The target, a CRP family transcription regulator from Prevotellaceae: MDHAFSNRLLLIPLFQGFSRLDFLDIVEKTTFDFRSYKPSQTVVRQGEESHSLCIILKGEVECITDSPDHTYKFHERITAPCIVQPECLFGLHNRYAHSFKAIGEVQVVMLNKQSVRHLLSQYPAFQINFYNLICTYAQHVSGLLCQMRRTTIEERFRTFMQRRSLRPSGCKELHIRMEDLALELGTTRLRVSQMLADLSKRALISHSRGSIVVHALELL

The starting design, a 68-residue minibinder: GFFNADFLKMSREELKKVIKEVADELEKTVKDPEGREIIALIKYLVENHPDFAESQYQFLLFVLDQLQ

Computed backbone of the complex, before any changes:
Amino acid sequence: MDHAFSNRLLLIPLFQGFSRLDFLDIVEKTTFDFRSYKPSQTVVRQGEESHSLCIILKGEVECITDSPDHTYKFHERITAPCIVQPECLFGLHNRYAHSFKAIGEVQVVMLNKQSVRHLLSQYPAFQINFYNLICTYAQHVSGLLCQMRRTTIEERFRTFMQRRSLRPSGCKELHIRMEDLALELGTTRLRVSQMLADLSKRALISHSRGSIVVHALELL
Amino acid sequence: GFFNADFLKMSREELKKVIKEVADELEKTVKDPEGREIIALIKYLVENHPDFAESQYQFLLFVLDQLQ
């Protein structure tokens, strides 16, 4: 009876499977911190500690990553809904790995850590949804670690882009020097340039000085 | 749309009024039993919880927005 209640209601995975009684109880007992962000405003900043579960409800954000050694920057556009790095809320390394910046107007809800703990303890549906979210992320990361470097330069470039992307599809932007990209791909600068020229000729990327835009990662 | 930045600036009384108006409008178009139960439940909550905080009303309005 009550499983169908919330499936119609919410497109956000964390809130699937609640009964009517659970819904009433959640509304009465949970504090939701709704926020709106204007274009160019930062929702979360790379390196800052995570204190709340941040859920992007509407709009589009740019996920921006500066590599730890500062040799490249990676940009990825993400359309809502998006749960911002839920893996950073608990555990030993509670700092955001990425910055999320509003492209247009963005609507967000924040649940502080105490509220998340309460939801996890009181609602089996929320608990399993959160486990699935974290486990699916861990499975994805594990899969990326098991990839082997022995393929063509183009395949190594695809893997490089995939490993840095939160979403498997869509537009990605890489800012890197050619000598650094050659080092990452285990090849020469000349062979990287040839590969990029080929991808550009096939309309899979746009390449300008220091900037590579992959138009649709799923087609690369 | 119902849910936007303007709702985040509304008082509790303004939010209650908007929720009722939106719920009444959705009753005209939402035909599935589950959606209609959600609308009825939200109207019940608004009528029987005069002391909800603004954030609770904002959540109810967000839920109604999902039914569009």

The site is a largely hydrophobic surface made of the target's helical Phe23, Leu24 and Val27, its loop residues Phe5, Leu9 and Phe32, and Phe34 on a strand. Around it lie the target's charged Arg8, Arg20, Glu28 and Lys58. The binder meets it mainly with its third and fourth helices. All the structures and outcomes that follow come from computational prediction, not from measurement.

The first mutant has tyrosine in place of Phe59 and leucine in place of Val63, both on the binder's fourth helix, and is predicted to bind more weakly than the start. Tyr59 still lies against the target's Val27, Phe32 and Phe34 but loses Phe23, while Leu63 keeps the valine's partners, Leu9 and Phe23. A hydroxyl may be unwelcome in so greasy a spot, though the larger leucine could equally be responsible.

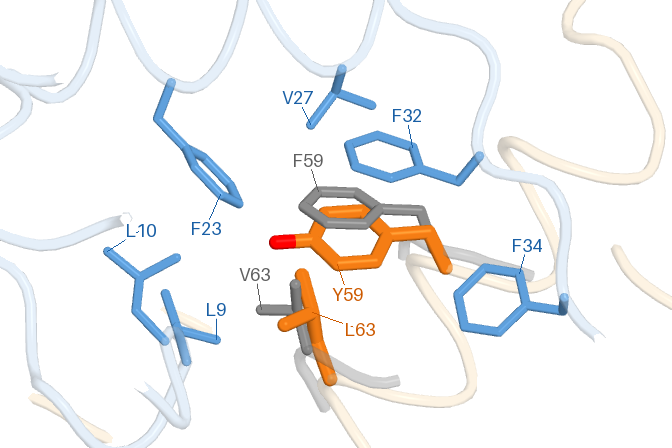
Tyrosine at 59 and leucine at 63 near the target's Phe23, Val27, Phe32 and Phe34, with old side chains gray, new ones orange and target residues blue. These views use one predicted model apiece and draw its polar contacts as dashes; the text counts only contacts that most of the models share.

Tyrosine in place of Leu41, together with isoleucine in place of Leu45 on the third helix, gives a better predicted binder. Leu41 touches the target's Phe23 and Leu24. The tyrosine keeps these, reaches Phe5 and Arg20, and hydrogen-bonds to the Arg20 backbone, so both ring and hydroxyl find a use. Ile45 adds the target's Phe23 to its contact with Leu24. Both swaps are carried forward.

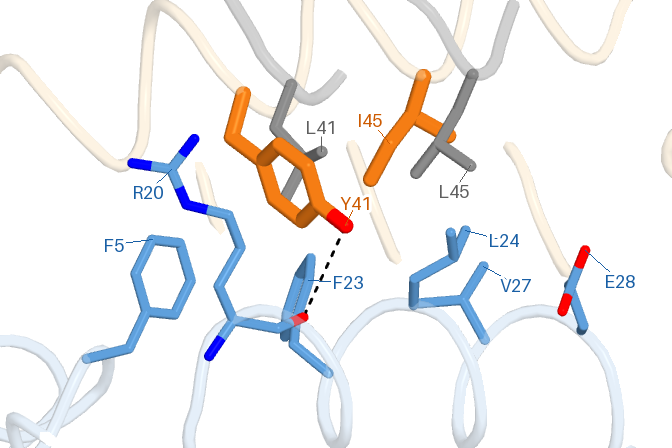
Tyrosine at 41 and isoleucine at 45 with the target's Phe5, Arg20, Phe23 and Leu24.

With tryptophan in place of Gly35, on the same helix, predicted binding is weaker than for the best design so far. The glycine only grazes the target's Arg8. The indole finds the target's Gln16, but the binder's Asp32 loses its salt bridge to Arg8, suggesting that the bulk disturbs this edge of the interface.

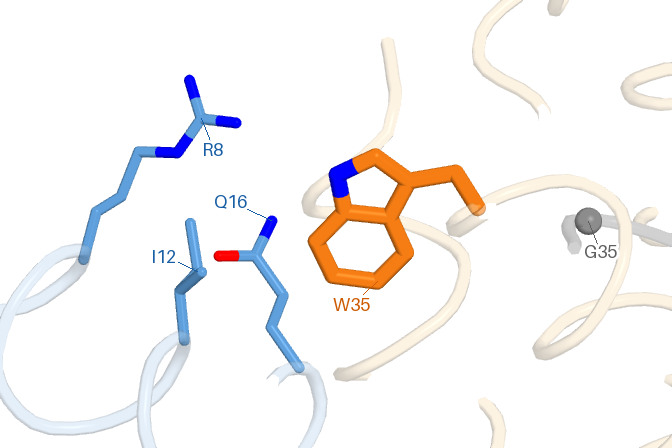
Tryptophan at 35 with the target's Arg8, Ile12 and Gln16.

Histidine in place of Gln58, on the fourth helix, makes a poorer predicted binder. Either side chain rests on the target's Phe34. Small contacts come and go elsewhere, without clearly explaining the loss.

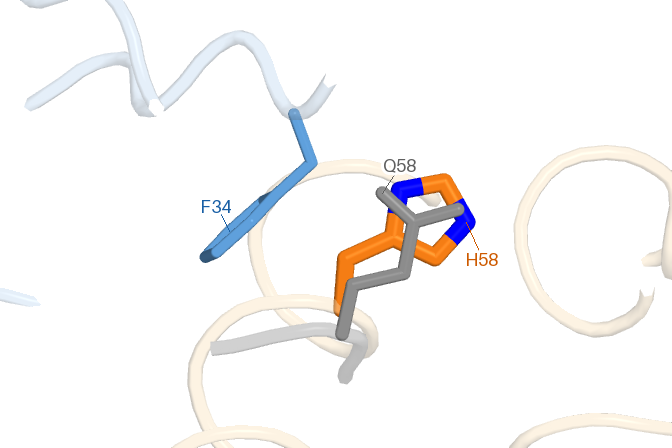
Histidine at 58 beside the target's Phe34.

The next mutant puts isoleucine in place of Leu60 and threonine in place of Leu67, again on the fourth helix, and is predicted to bind more weakly. Ile60 keeps the target's Val27 but loses Phe23. Thr67 retains the leucine's packing and backbone hydrogen bond with the target's Arg8 and adds Phe5. The binder also shifts on the target, and its Asp32 loses the salt bridge to Arg8. Both new residues are beta-branched and less comfortable in a helix than leucine, which may contribute.

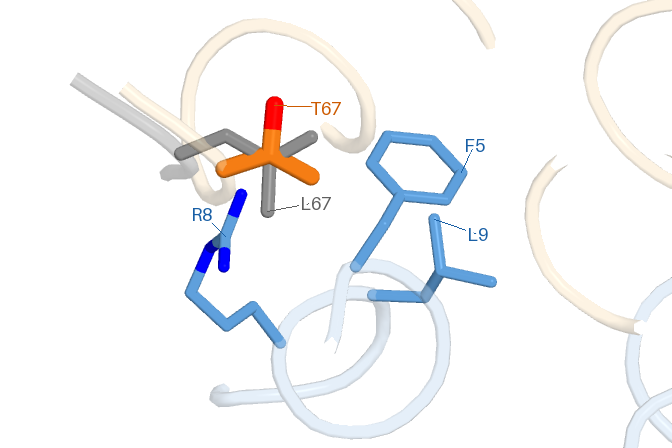
Threonine at 67 with the target's Phe5, Arg8 and Leu9.

Serine in place of Gln56, earlier in that helix, is predicted to bind more tightly. The glutamine hydrogen-bonds to the backbone of the target's Val27 and Glu28. Serine keeps only the Val27 bond but also nestles against that residue, and the binder's Phe52 gains the target's Leu24. A short polar side chain probably allows a snugger fit. This becomes the best design so far.

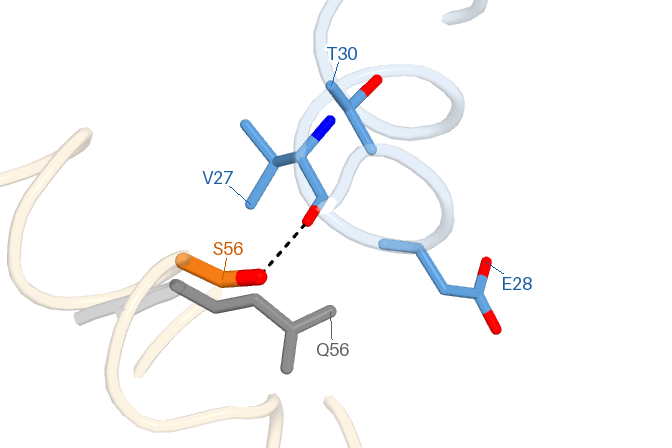
Serine at 56 with the target's Val27, Glu28 and Thr30.

Alanine in place of Gly35 leaves predicted binding about the same. The methyl group just brushes the target's Leu9, where glycine brushes Arg8. Some neighboring contacts with Arg8 go, but the salt bridge from the binder's Asp32 survives, as it does not with tryptophan. The glycine stays.

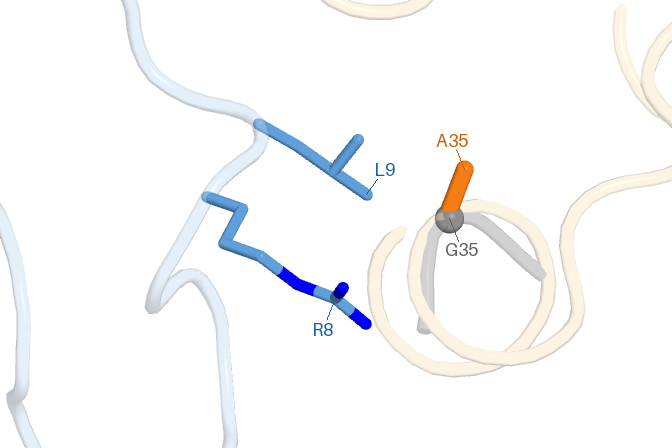
Alanine at 35 near the target's Arg8 and Leu9.

Putting leucine back in place of Tyr41 yields a poorer predicted binder. Leucine still touches the target's Phe5 and Phe23, but loses the packing against Arg20 and the hydrogen bond to its backbone. Since Ile45 remains, this mutant shows that the tyrosine contributes in its own right.

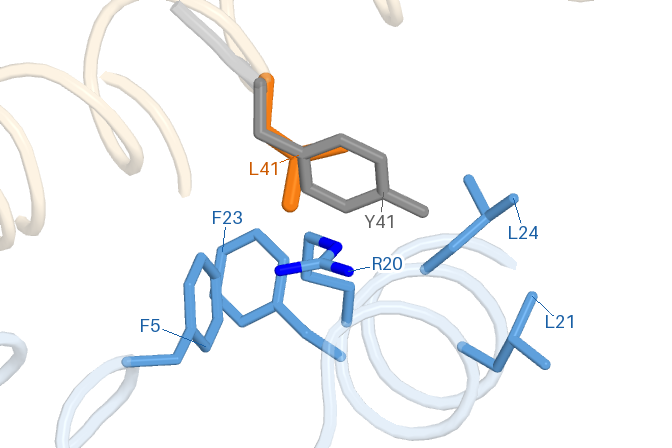
Leucine at 41 with the target's Phe5, Arg20 and Phe23.

With histidine in place of Glu37 on the third helix and asparagine in place of Asp65 on the fourth, the mutant is predicted to bind far more weakly. Glu37 lies against the target's Phe5 and forms a salt bridge with Arg20, while Asp65 pairs with the target's Lys58. The mutant cannot be placed reliably, so its contacts are unknown. Removing both negative charges opposite basic residues is a plausible cause, but their shares cannot be separated.

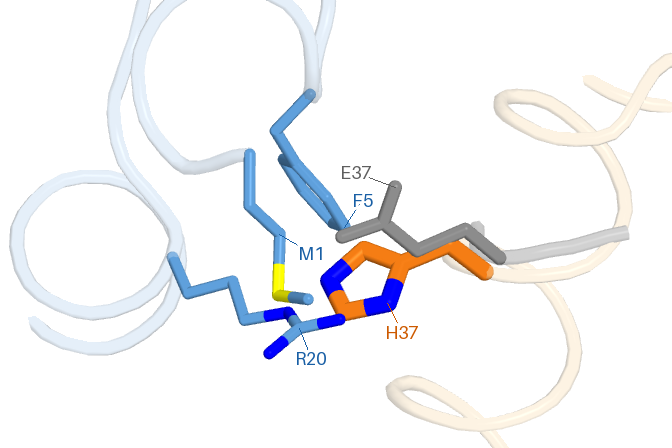
Histidine at 37, overlaid on the earlier design's pose, with the target's Met1, Phe5 and Arg20.

Methionine in place of Ser55 and lysine in place of Leu60, both on the fourth helix, make a much poorer predicted binder. Ser55 sits against the target's Phe32 and hydrogen-bonds to its backbone, and Leu60 covers the target's Phe23 and Val27. No trustworthy binding arrangement emerges for the mutant. Methionine has no hydroxyl to make that bond, and lysine would bring a charge onto a hydrophobic patch, so either could be costly.

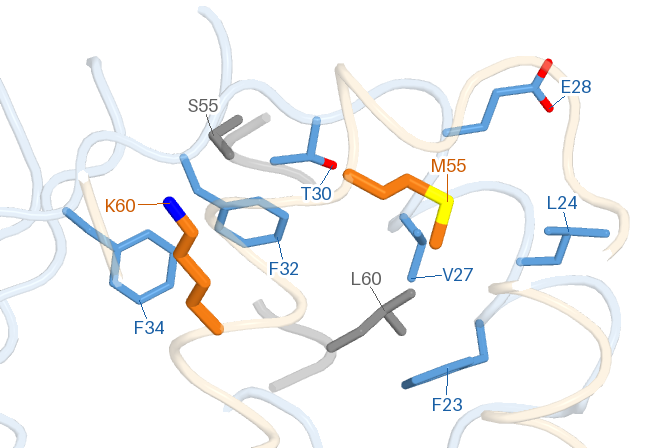
Methionine at 55 and lysine at 60, superimposed on the earlier design's pose, with the target's Phe23, Val27 and Phe32.

Arginine in place of Glu34 with glutamate in place of Gly35, on the third helix, weakens predicted binding greatly. Glu34 lies along the target's Phe5, Asn7 and Arg8, hydrogen-bonding to the backbone of the latter two, whereas arginine scarcely reaches the target's Ala4. Glu35 does form a salt bridge to Arg8, but the binder's Asp32 loses its own. The pair seems to trade one salt bridge for another while bringing a positive charge near the target's arginine.

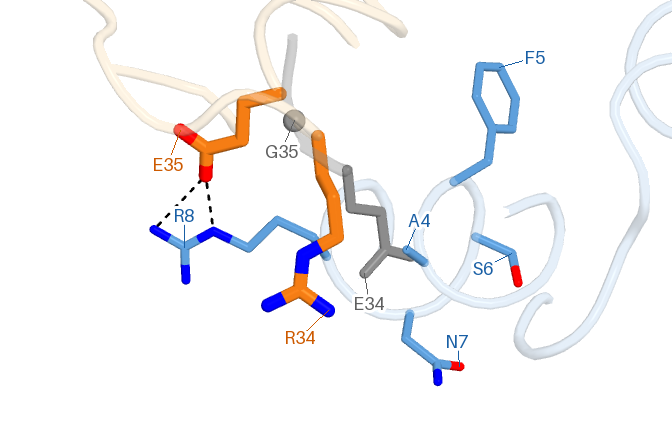
Arginine at 34 and glutamate at 35 beside the target's Ala4, Phe5, Asn7 and Arg8.

A mutant with tryptophan in place of Gln58 is predicted to bind more weakly. Like the glutamine, it touches only the target's Phe34, so the contacts offer no explanation. Together with histidine, it hints that a rigid ring fits poorly here.

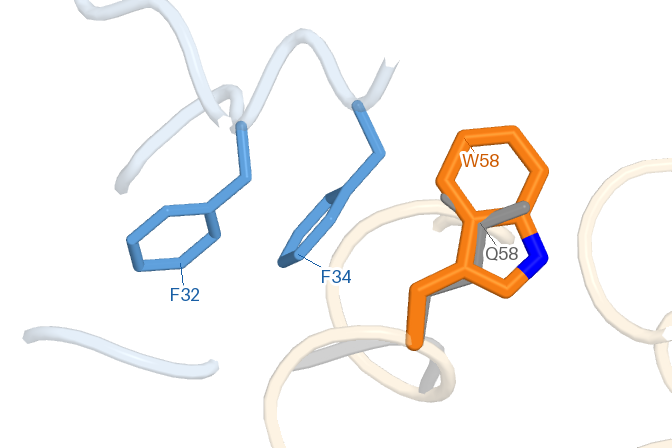
Tryptophan at 58 with the target's Phe32 and Phe34.

Methionine in place of Ile38, on the third helix, gives a better predicted binder. Isoleucine reaches only the target's Phe5, while methionine extends to Ser6 and Leu9 as well. Its long, flexible chain probably follows this loop more closely, and the gain comes even though the binder's Glu34 loses its backbone hydrogen bonds to the target. The methionine is kept.

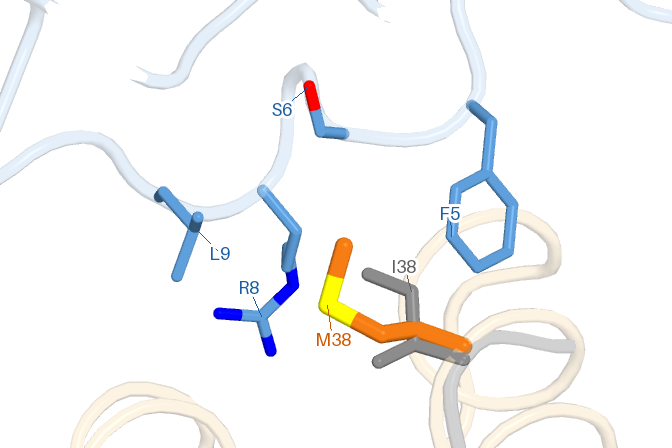
Methionine at 38 with the target's Phe5, Ser6 and Leu9.

With serine in place of Ala5 on the first helix and glutamine in place of Leu67 on the fourth, predicted binding is far weaker. Ala5 hardly meets the target's Ser36 and Gln107, and Leu67 leans on the target's Arg8. The mutant has no dependable placement. Both swaps add polarity, but such modest contacts do not explain so large a drop.

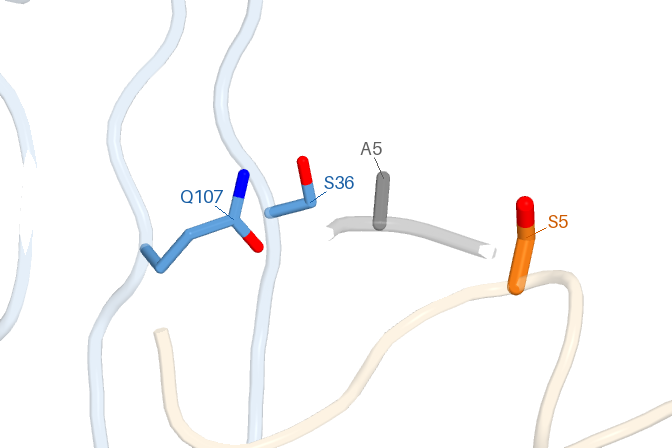
Serine at 5, laid onto the earlier design's pose, near the target's Ser36 and Gln107.

Leucine in place of Gln58 makes little difference to predicted binding. It rests on the target's Phe34 as glutamine does, consistent with this position tolerating non-aromatic side chains better than rings. The salt bridge from the binder's Asp65 to the target's Lys58 disappears amid other small rearrangements, so it may be dispensable on its own. Glutamine is retained.

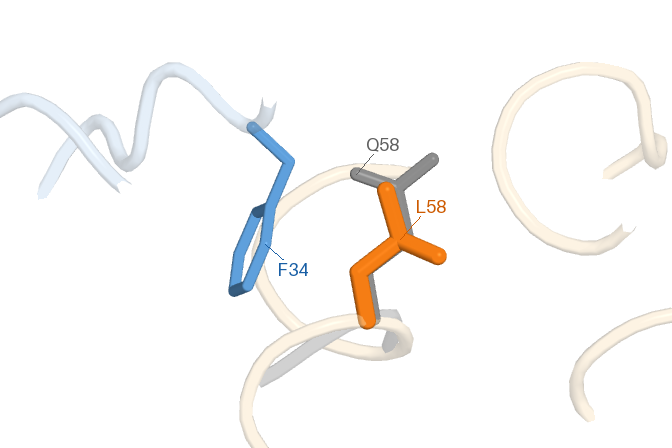
Leucine at 58 beside the target's Phe34.

Leucine in place of Phe52, in the loop before the fourth helix, is predicted to bind about as tightly as the best design so far. The phenylalanine spans the target's Leu24, Val27 and Glu28, and leucine keeps only Glu28. Compensation may come from the binder's Met38 and Ile45, which gain the target's Phe23, and from its His49, which hydrogen-bonds to Glu28. The swap is not adopted.

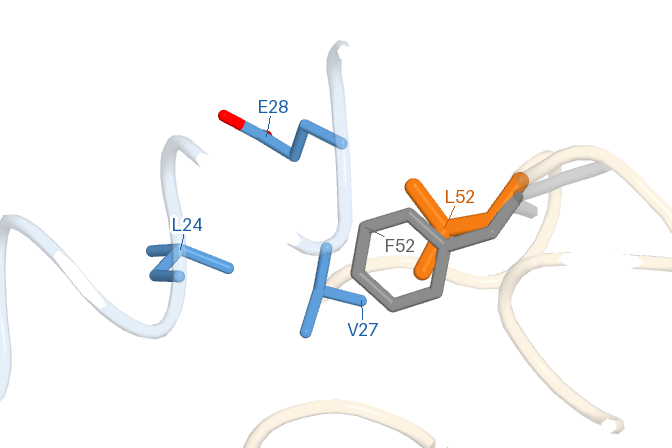
Leucine at 52 with the target's Leu24, Val27 and Glu28.

The best design overall carries Met38, Tyr41, Ile45 and Ser56. It is predicted to bind far more tightly than the start, with a confidently modelled interface.

Its sequence: GFFNADFLKMSREELKKVIKEVADELEKTVKDPEGREMIAYIKYIVENHPDFAESSYQFLLFVLDQLQ

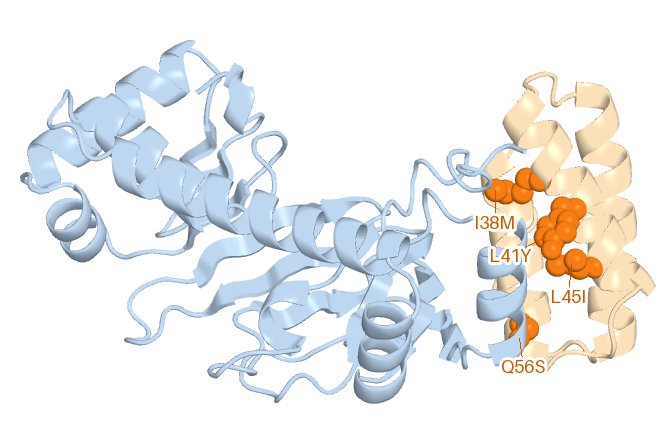
The final complex, with the target pale blue, the binder pale orange and side chains that differ from the start as orange spheres.

For this target, the predictions favor a hydrophobic center, with the binder's Phe59, Leu60 and Val63 over the target's Phe23 and its neighbors, Ile45 on Leu24, and the binder's Phe3 and Leu8 on Phe34. The clearest preferences are for tyrosine at binder position 41, which both packs and reaches the target's backbone, flexible methionine at 38 and small, polar serine at 56. The binder's Ser55 and its acidic Asp32 and Glu37, facing the target's Arg8 and Arg20, look worth keeping, although none is changed alone. Binder position 52 accepts phenylalanine or leucine, 58 glutamine or leucine, and 35 glycine or alanine. The predictions disfavor bulk at 35 and rings at 58 and, less certainly because the swaps come in pairs, polar groups at 59, 60 and 67 and the loss of negative charge opposite the target's arginines.